# Mutating a nanobody against an REase AHJR-like protein

The target is an REase AHJR-like domain-containing protein from Acetobacteraceae.

Target sequence: MSASSSRIEEAALQAVVPSLEAEGFQVFVQPTRRMLPSFMERYQPDAIAVRPDKKVALEVLANSAQTGGYRERVTRLQAMFADHPDWEFRVIYAPESDAAEDIPVSPREAIEELLARVEAAYDAMGPAAALLAAWAAFEAAARALAPNVYGRPQPTSRLIEGLAGEGYITPDEADIIRQVSRFRVQIAHGRLDLVPAREHVDGLIRITREMLSQLA

Starting nanobody, numbered sequentially along the chain: EVQLQASGGGFVQPGGSLRLSCAASGYAFRRPLMGWFRQAPGKEREFVSAIYNYDGSKTYYADSVKGRFTISRDNSKNTVYLQMNSLRAEDTATYYCAPAGWGSDGYTRASEDYWGQGTQVTVSS

The predicted pose of the binder on its target:
């Protein structure tokens, strides 16, 4: 569960509270079980709004709630209220979390500069840091080759298979990148005892430059 | 625009030889895997041969052409060649060149974005 997603949903709920209060409702955010009628025993609304003649159950959903699973859930919840006319079910749509942003395409020159810095500073930065920096250049190069496909982060195996399948890298190069990726993942998770071979870093740099040479 | 032009086809008797050429312009020749593909009337396009590394050090062949066909690459001319020897009637097809990819199942396939015109090879007595 993303902290930014929860914050956005909470903000969406708070934004409607004044309009509900203007309609004469008292609003209870995250109501306790004791505040809910028995027909909601399997449902916990994000808020309820109450006035003498009417009650509203509020459900906050992501703006993408038009996908099949959420739409079916909304329909089911609406049906639960059909036999309870003193209650209204109301959905509030929050902006979808942008946890996975599109990454801008780096120009060739910026990627080449990073690769040159990794080579020049290899002894000073050490193999683990050099491999992580070279990997960043590799992903940037992949994105530059096919921004519509690689413009968002994606699983490494999918990235490598896509590059090989489209012919941007050879099968041997894909194998090298898979091996490098196993080191990268562990180092990124804090395996400080791992020392990648210089040839892995050099191989990734070479493959990345060959990818860059394919740019128009 | 990037263009790939296959040429060198023709009519030949069984057992004969032909040499196909694929001239590339633009960045298509920079692709590390270039391939030949063929399509006979009424059949699906099939892989024939591929060459990769910028020096041409690795080659691949469909089983049906191994030992008879030789792929090569001349970077100074931006050209890929297919030398076809010991031609058979079943080699009759339109031959295409394209950058190739390598799928997770080991299948070599043409990049769909770079189809050029083919060259007809007809092997008949």
């Amino acid at each position: 569960m993303s902290a930014s997603s929860s914050r956005i949903e909470e903000a969406a709920l708070q934004a409607v509270v004044p309009s509900l209060e203007a309609e004469g409702f008292q609003v209870f955010v995250q109501p306790t079980r004791r505040m809910l009628p028995s027909f909601m025993e399997r449902y916990q609304p994000d808020a309820i709004a109450v006035r003498p003649d009417k009650k509203v159950a509020l459900e906050v959903l992501a703006n993408s709630a038009q996908t099949g699973g959420y739409r079916e859930r909304v329909t089911r919840l609406q049906a639960m209220f059909a036999d309870h006319p003193d209650w209204e079910f109301r959905v509030i749509y929050a902006p979808e979390s942008d946890a996975a942003e599109d990454i801008p395409v780096s120009p060739r020159e910026a990627i080449e500069e990073l690769l040159a810095r990794v080579e020049a500073a290899y002894d000073a930065m050490g193999p683990a840091a050099a491999l992580l920096a070279a990997w960043a250049a590799f992903e940037a190069a992949a994105r530059a080759l096919a921004p519509n496909v690689y413009g968002r982060p994606q699983p490494t195996s999918r990235l490598i298979e896509g590059l090989a399948g489209e012919g941007y890298i050879t099968p041997d190069e894909a194998d090298i990148i898979r091996q490098v990726s196993r080191f990268r993942v562990q180092i990124a998770h804090g395996r400080l005892d791992l020392v990648p071979a210089r040839e892995h870093v050099d191989g990734l740099i070479r493959i990345t430059r060959e990818m860059l040479s394919q740019l128009a | 625009e990037v263009q790939l032009q296959a040429s060198g086809g023709g009519f030949v008797q069984p057992g004969g030889s032909l040499r196909l050429s694929c001239a590339a312009s633009g960045y298509a020749f920079r692709r590390p895997l270039m391939g030949w593909f063929r399509q006979a009337p009424g059949k699906e396009r099939e892989f024939v041969s591929a060459i990769y590394n910028y020096d041409g050090s690795k080659t691949y062949y469909a089983d049906s052409v191994k030992g008879r066909f030789t792929i090569s690459r001349d970077n100074s001319k931006n050209t890929v060649y297919l030398q076809m020897n010991s031609l058979r009637a079943e080699d009759t097809a339109t031959y295409y060149c394209a950058p190739a990819g390598w799928g997770s199942d080991g299948y070599t396939r043409a990049s769909e974005d770079y189809w050029g015109q083919g060259t007809q090879v007809t092997v008949s007595s």

All structures here are computed, so read every effect on binding as a prediction, not a measurement.

## G101I

If we swap in G101I, does the binder hold onto the target any differently? Yes, its predicted hold weakens. Isoleucine adds bulk and restricts the backbone in the binder's CDR3 loop, but neither version docks reliably, so contacts cannot explain the loss. We keep the starting design.

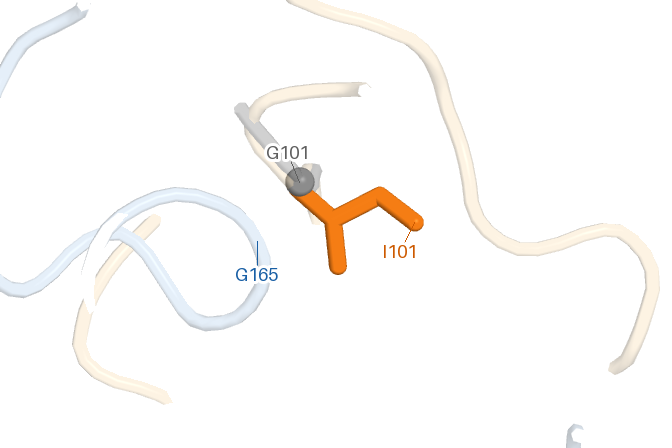
G101I near target Gly165, with the old residue in gray, the new one in orange and the target's residues in blue. Here and below, any dashes link polar atoms that lie close in one sampled model; the text follows the consensus of the predictions, so the two can differ.

## R30T+R31L

What's the verdict on R30T+R31L? Unfavorable, with weaker predicted binding. The binder's CDR1 loop gives up two positive charges, though its placement is too uncertain to say whether they matter. Both arginines stay.

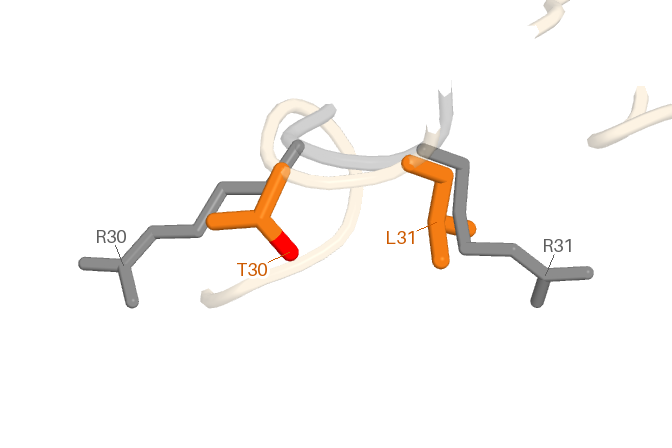
R30T+R31L, with no target residue close enough to draw.

## Y54L

Assume Y54L is introduced. Is binding predicted to drop? No, it stays about level. Trading an aromatic side chain for an aliphatic one in CDR2 leaves the binder without a well-defined position, and we set the mutation aside.

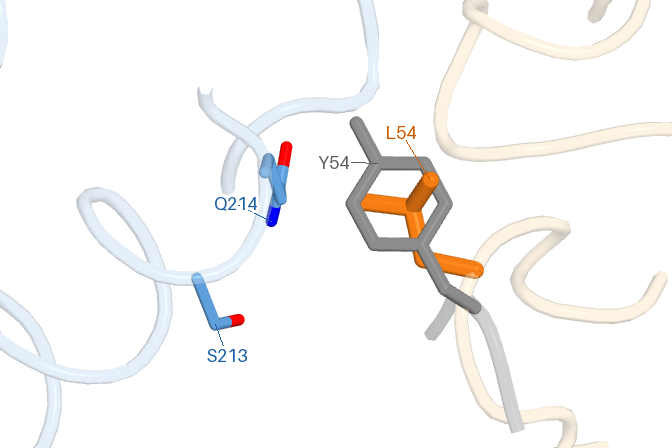
Y54L with target Ser213 and Gln214.

## Y54W+R109G

Does Y54W+R109G change the binder's hold? Not really; the prediction is much as before. A larger ring in CDR2 and the loss of an arginine in CDR3 still leave the docking unresolved. The starting design stands.

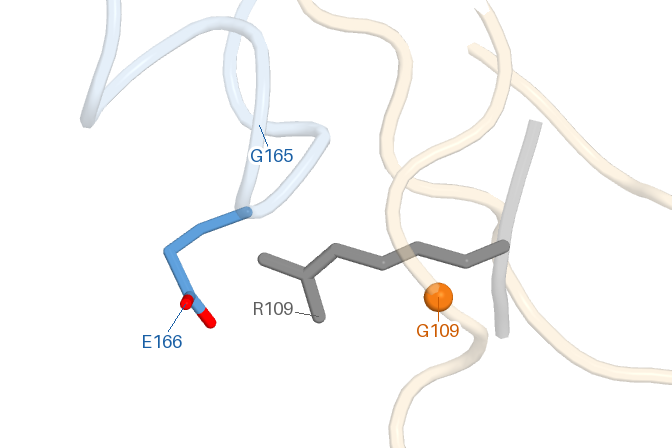
R109G with target Gly165 and Glu166.

## Y27N+P32G

How does Y27N+P32G fare? It is neutral, with predicted binding about unchanged. Removing a ring and a proline could loosen CDR1, but there are no dependable contacts to compare. Neither mutation is kept.

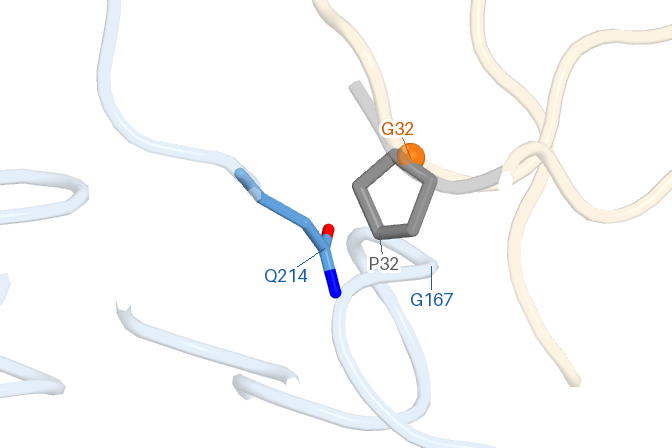
P32G with target Gly167 and Gln214.

## R30Y+R31S

Suppose we introduce R30Y+R31S. Is binding predicted to drop? Yes, it is. Replacing both CDR1 arginines with neutral residues again hurts, hinting that at least one is useful, although the uncertain docking cannot show why. We stay with the starting design.

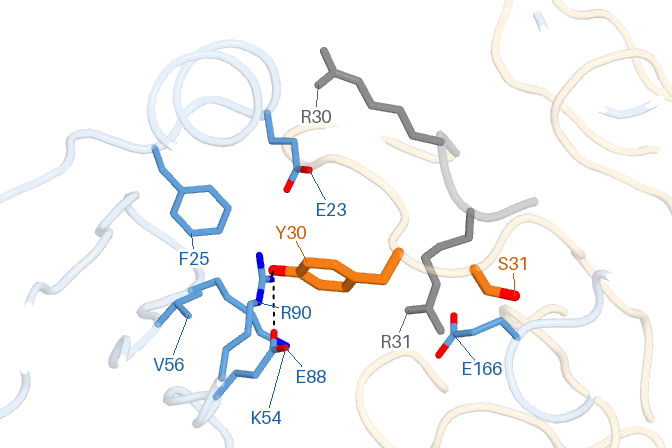
R30Y+R31S with target residues including Glu23, Phe25, Glu88 and Glu166.

## T108R

With T108R swapped in, does the binder hold on any differently? Yes, it is predicted to hold on better. The binder now takes up a credible position, with Arg108 in CDR3 resting against target Gly165. Glycine leaves its backbone accessible, and arginine may reach it more easily than the short threonine can. This becomes the best design so far.

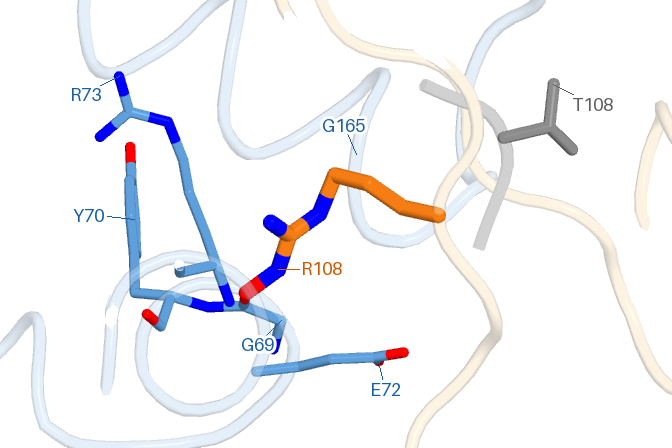
T108R with target Gly69, Tyr70, Glu72, Arg73 and Gly165.

## Y54R+R109Q

What's the verdict on Y54R+R109Q? Favorable: predicted binding improves. In CDR2, Tyr54 only grazes target Ser213, whereas Arg54 lies against target Glu210 and hydrogen-bonds to its backbone. A positive side chain plausibly suits this acidic spot.

In CDR3, Gln109 gives up the arginine's faint contact with target Gly165, while elsewhere binder Arg30 settles against target Ser213 and Gln214. Either mutation could be responsible for the gain, and both carry forward.

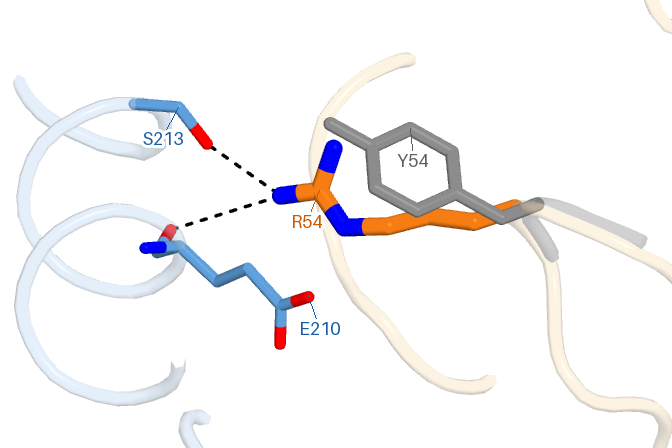
Y54R with target Glu210 and Ser213.

## S104R+Y107W

Assume S104R+Y107W is added. Is binding predicted to fall? No, it is predicted to rise. Two glancing CDR3 contacts become substantial. Where Ser104 brushes target Glu161, Arg104 forms a salt bridge with it and also meets target Thr32 and Arg33. Where Tyr107 skims target Pro171, Trp107 sits against it, as broad aromatic faces often do with proline rings. We keep both without knowing each one's share.

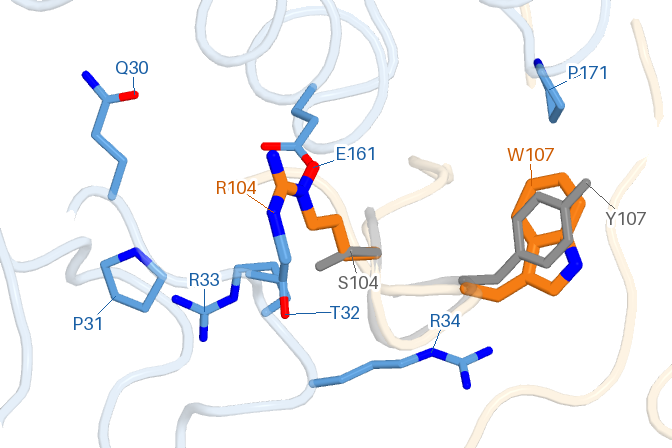
S104R+Y107W with target residues including Thr32, Arg33, Glu161 and Pro171.

## A100V+R104P

If we swap in A100V+R104P, does the hold change? Yes, the modeled hold improves. In CDR3, Val100 touches target Gly167 as lightly as alanine does. Pro104 abandons the arginine's contacts, salt bridge included, and nestles against target Gly69, Tyr70 and Arg73.

Binder Asp105 gains a salt bridge to target Arg73 and binder Tyr60 a hydrogen bond to target Asp172, while binder Ser111 loses its backbone hydrogen bond to target Glu166. Proline may hold the loop in a useful shape, though its effect cannot be separated from valine's. Both join the best design so far.

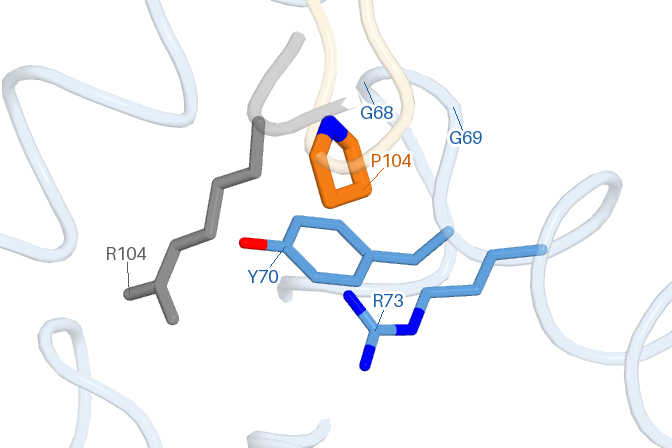
R104P with target Gly68, Gly69, Tyr70 and Arg73.

## R31K+L33I

How does R31K+L33I turn out? Predicted binding is essentially unchanged. In CDR1, Arg31 hydrogen-bonds to the backbone of target Glu166 and leans on target Tyr168, while lysine makes only light contacts. Ile33, like leucine, meets target Thr170.

The binder also shifts: its Tyr52 replaces its Tyr60 in bonding to target Asp172, and its Arg54 lies closer against target Glu210. Gains and losses may cancel, and neither mutation is kept.

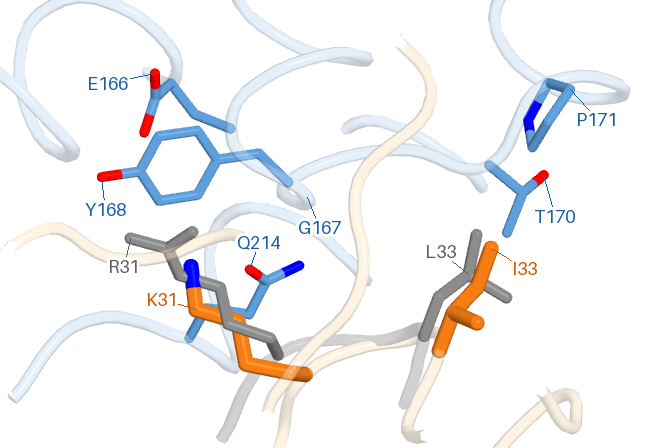
R31K+L33I with target residues including Glu166, Tyr168 and Thr170.

## V100N+P104E

Suppose V100N+P104E is introduced. Is binding predicted to drop? Yes, sharply. In CDR3, Asn100 still only grazes target Gly167, but Glu104 loses proline's contacts and brings a negative charge close to target Glu161. The salt bridge from binder Asp105 to target Arg73 also disappears. Repulsion and a looser loop are likely causes, though asparagine may contribute. We discard the pair.

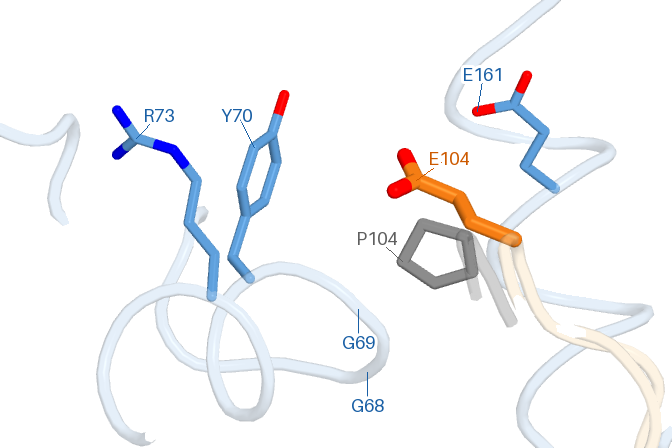
P104E with target Gly68, Gly69, Tyr70, Arg73 and Glu161.

## N53K

Does the binder hold on any differently with N53K? Not really; the predicted hold is about the same. Asn53 in CDR2 has no lasting contact with the target, and lysine only just reaches target Glu210, apparently too loosely for the opposite charges to help. The best design so far is unchanged.

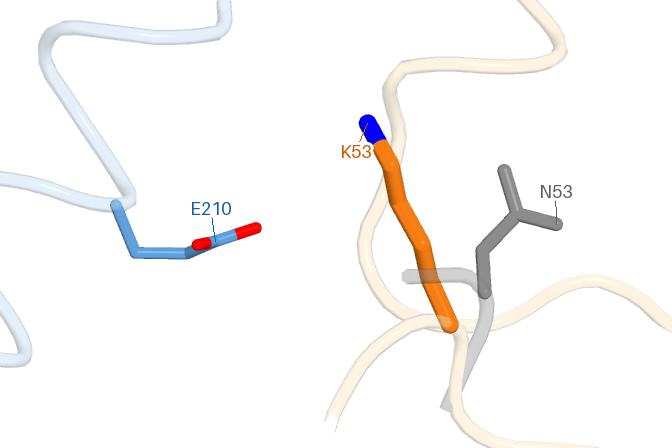
N53K with target Glu210.

## R30K+N53T

What's the verdict on R30K+N53T? Favorable, with stronger predicted binding. In CDR1, Arg30's hydrogen bond to the backbone of target Leu215 gives way to Lys30 lying against target Gln214. Thr53, like asparagine, has no regular partner on the target, but its CDR2 neighbor Arg54 gains close contact with target Glu210. The benefit may therefore be partly indirect. Both mutations carry forward.

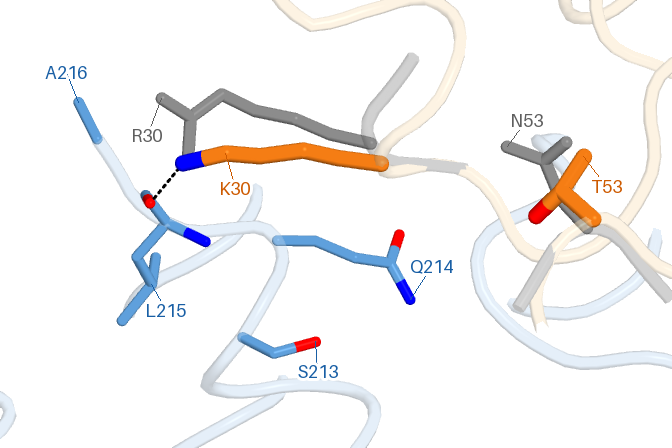
R30K+N53T with target Ser213, Gln214, Leu215 and Ala216.

## G101F

Assume we make G101F. Is binding predicted to fall? Yes, by a large margin. Gly101 in CDR3 sits just within reach of target Ala164, Gly165 and Gly167, and with phenylalanine there the binder no longer docks convincingly. The loop probably needs glycine's small size or backbone freedom, which would also fit the G101I result. Glycine stays.

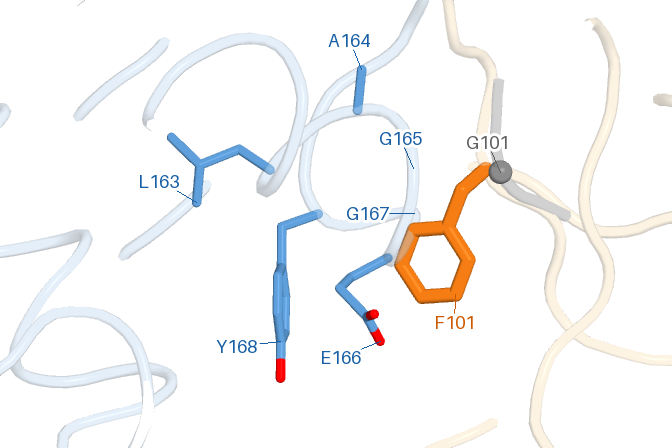
G101F with the target stretch from Leu163 to Tyr168.

## P32N+V100L

If we swap in P32N+V100L, is the hold any different? Yes, it is predicted to be far weaker. Pro32 in CDR1 fits against target Gly167, Tyr168 and Thr170, whereas Asn32 instead hydrogen-bonds with target Glu210 and Gln214. Binder Leu33 loses target Thr170, and binder Arg54 loses a salt bridge to target Glu210. Leu100 in CDR3 makes only marginal contacts, much like valine. The new hydrogen bonds seem a poor exchange for the lost fit, and we drop both mutations.

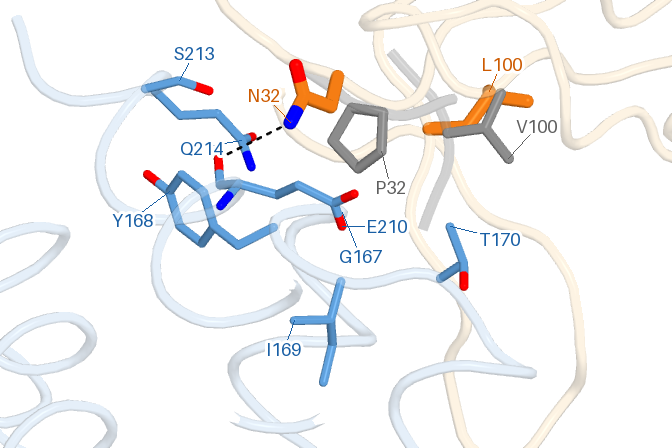
P32N+V100L with target residues including Gly167, Tyr168, Thr170, Glu210 and Gln214.

## P32S+L33H

How does P32S+L33H fare? Unfavorably, with much weaker predicted binding. In CDR1, Ser32 trades proline's snug fit for hydrogen bonds with target Gly167 and Gln214, while the more polar His33 keeps leucine's contact with target Thr170. Polar groups must shed water to enter an interface, and these bonds may not repay that cost. Either mutation could be at fault, and neither is kept.

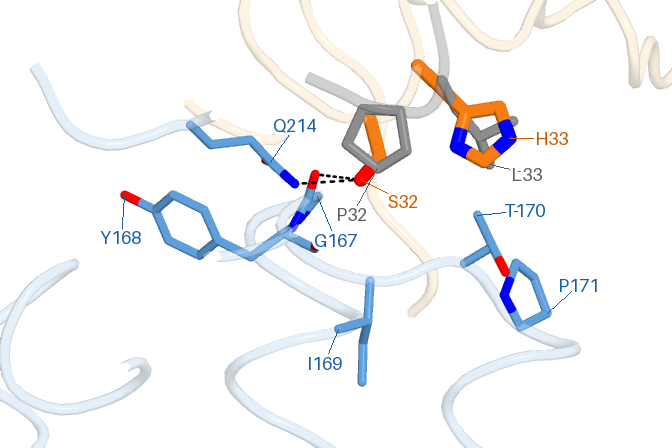
P32S+L33H with target residues including Gly167, Thr170 and Gln214.

## The resulting design

The best design overall carries R30K+N53T+Y54R+A100V+S104P+Y107W+T108R+R109Q. It is predicted to bind far better than the starting nanobody, through a confidently modeled interface.

Final sequence: EVQLQASGGGFVQPGGSLRLSCAASGYAFKRPLMGWFRQAPGKEREFVSAIYTRDGSKTYYADSVKGRFTISRDNSKNTVYLQMNSLRAEDTATYYCAPVGWGPDGWRQASEDYWGQGTQVTVSS

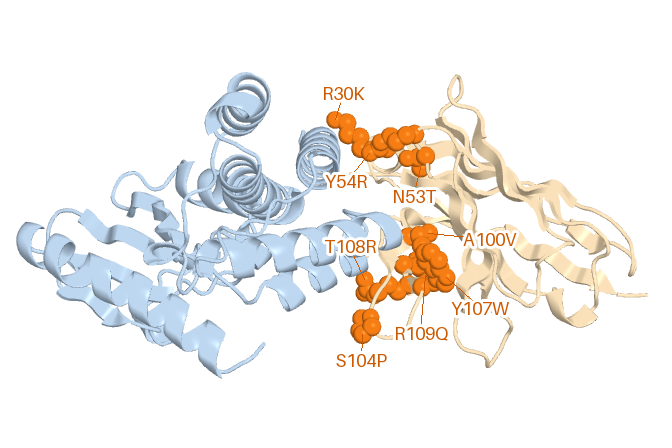
The whole final complex, with the target in pale blue, the binder in pale orange and side chains that differ from the start as orange spheres.

## What this target wants from a binder

The predictions favor a close fit along the target stretch from Ala164 to Asp172. Its backbone accepts hydrogen bonds from binder Arg31 and Arg108 and pairs with the backbone of binder Trp102, while binder Ser111 bonds to target Glu166. Nonpolar and aromatic side chains complete the fit: binder Pro32, Leu33 and Tyr52 gather around target Thr170, and binder Trp102 and Trp107 meet target Pro171.

Around this core, the models favor positive side chains facing acidic ones, with binder Arg54 at target Glu210 and binder Lys58 at target Asp172. Binder Lys30 adds contact with target Gln214.

Loop shape appears to matter too, so the predictions favor keeping binder Pro32, Gly101 and Pro104. They argue against bulk at position 101 and, on the evidence of paired mutations, against a negative charge at 104 or small polar residues at 32, even when those add hydrogen bonds.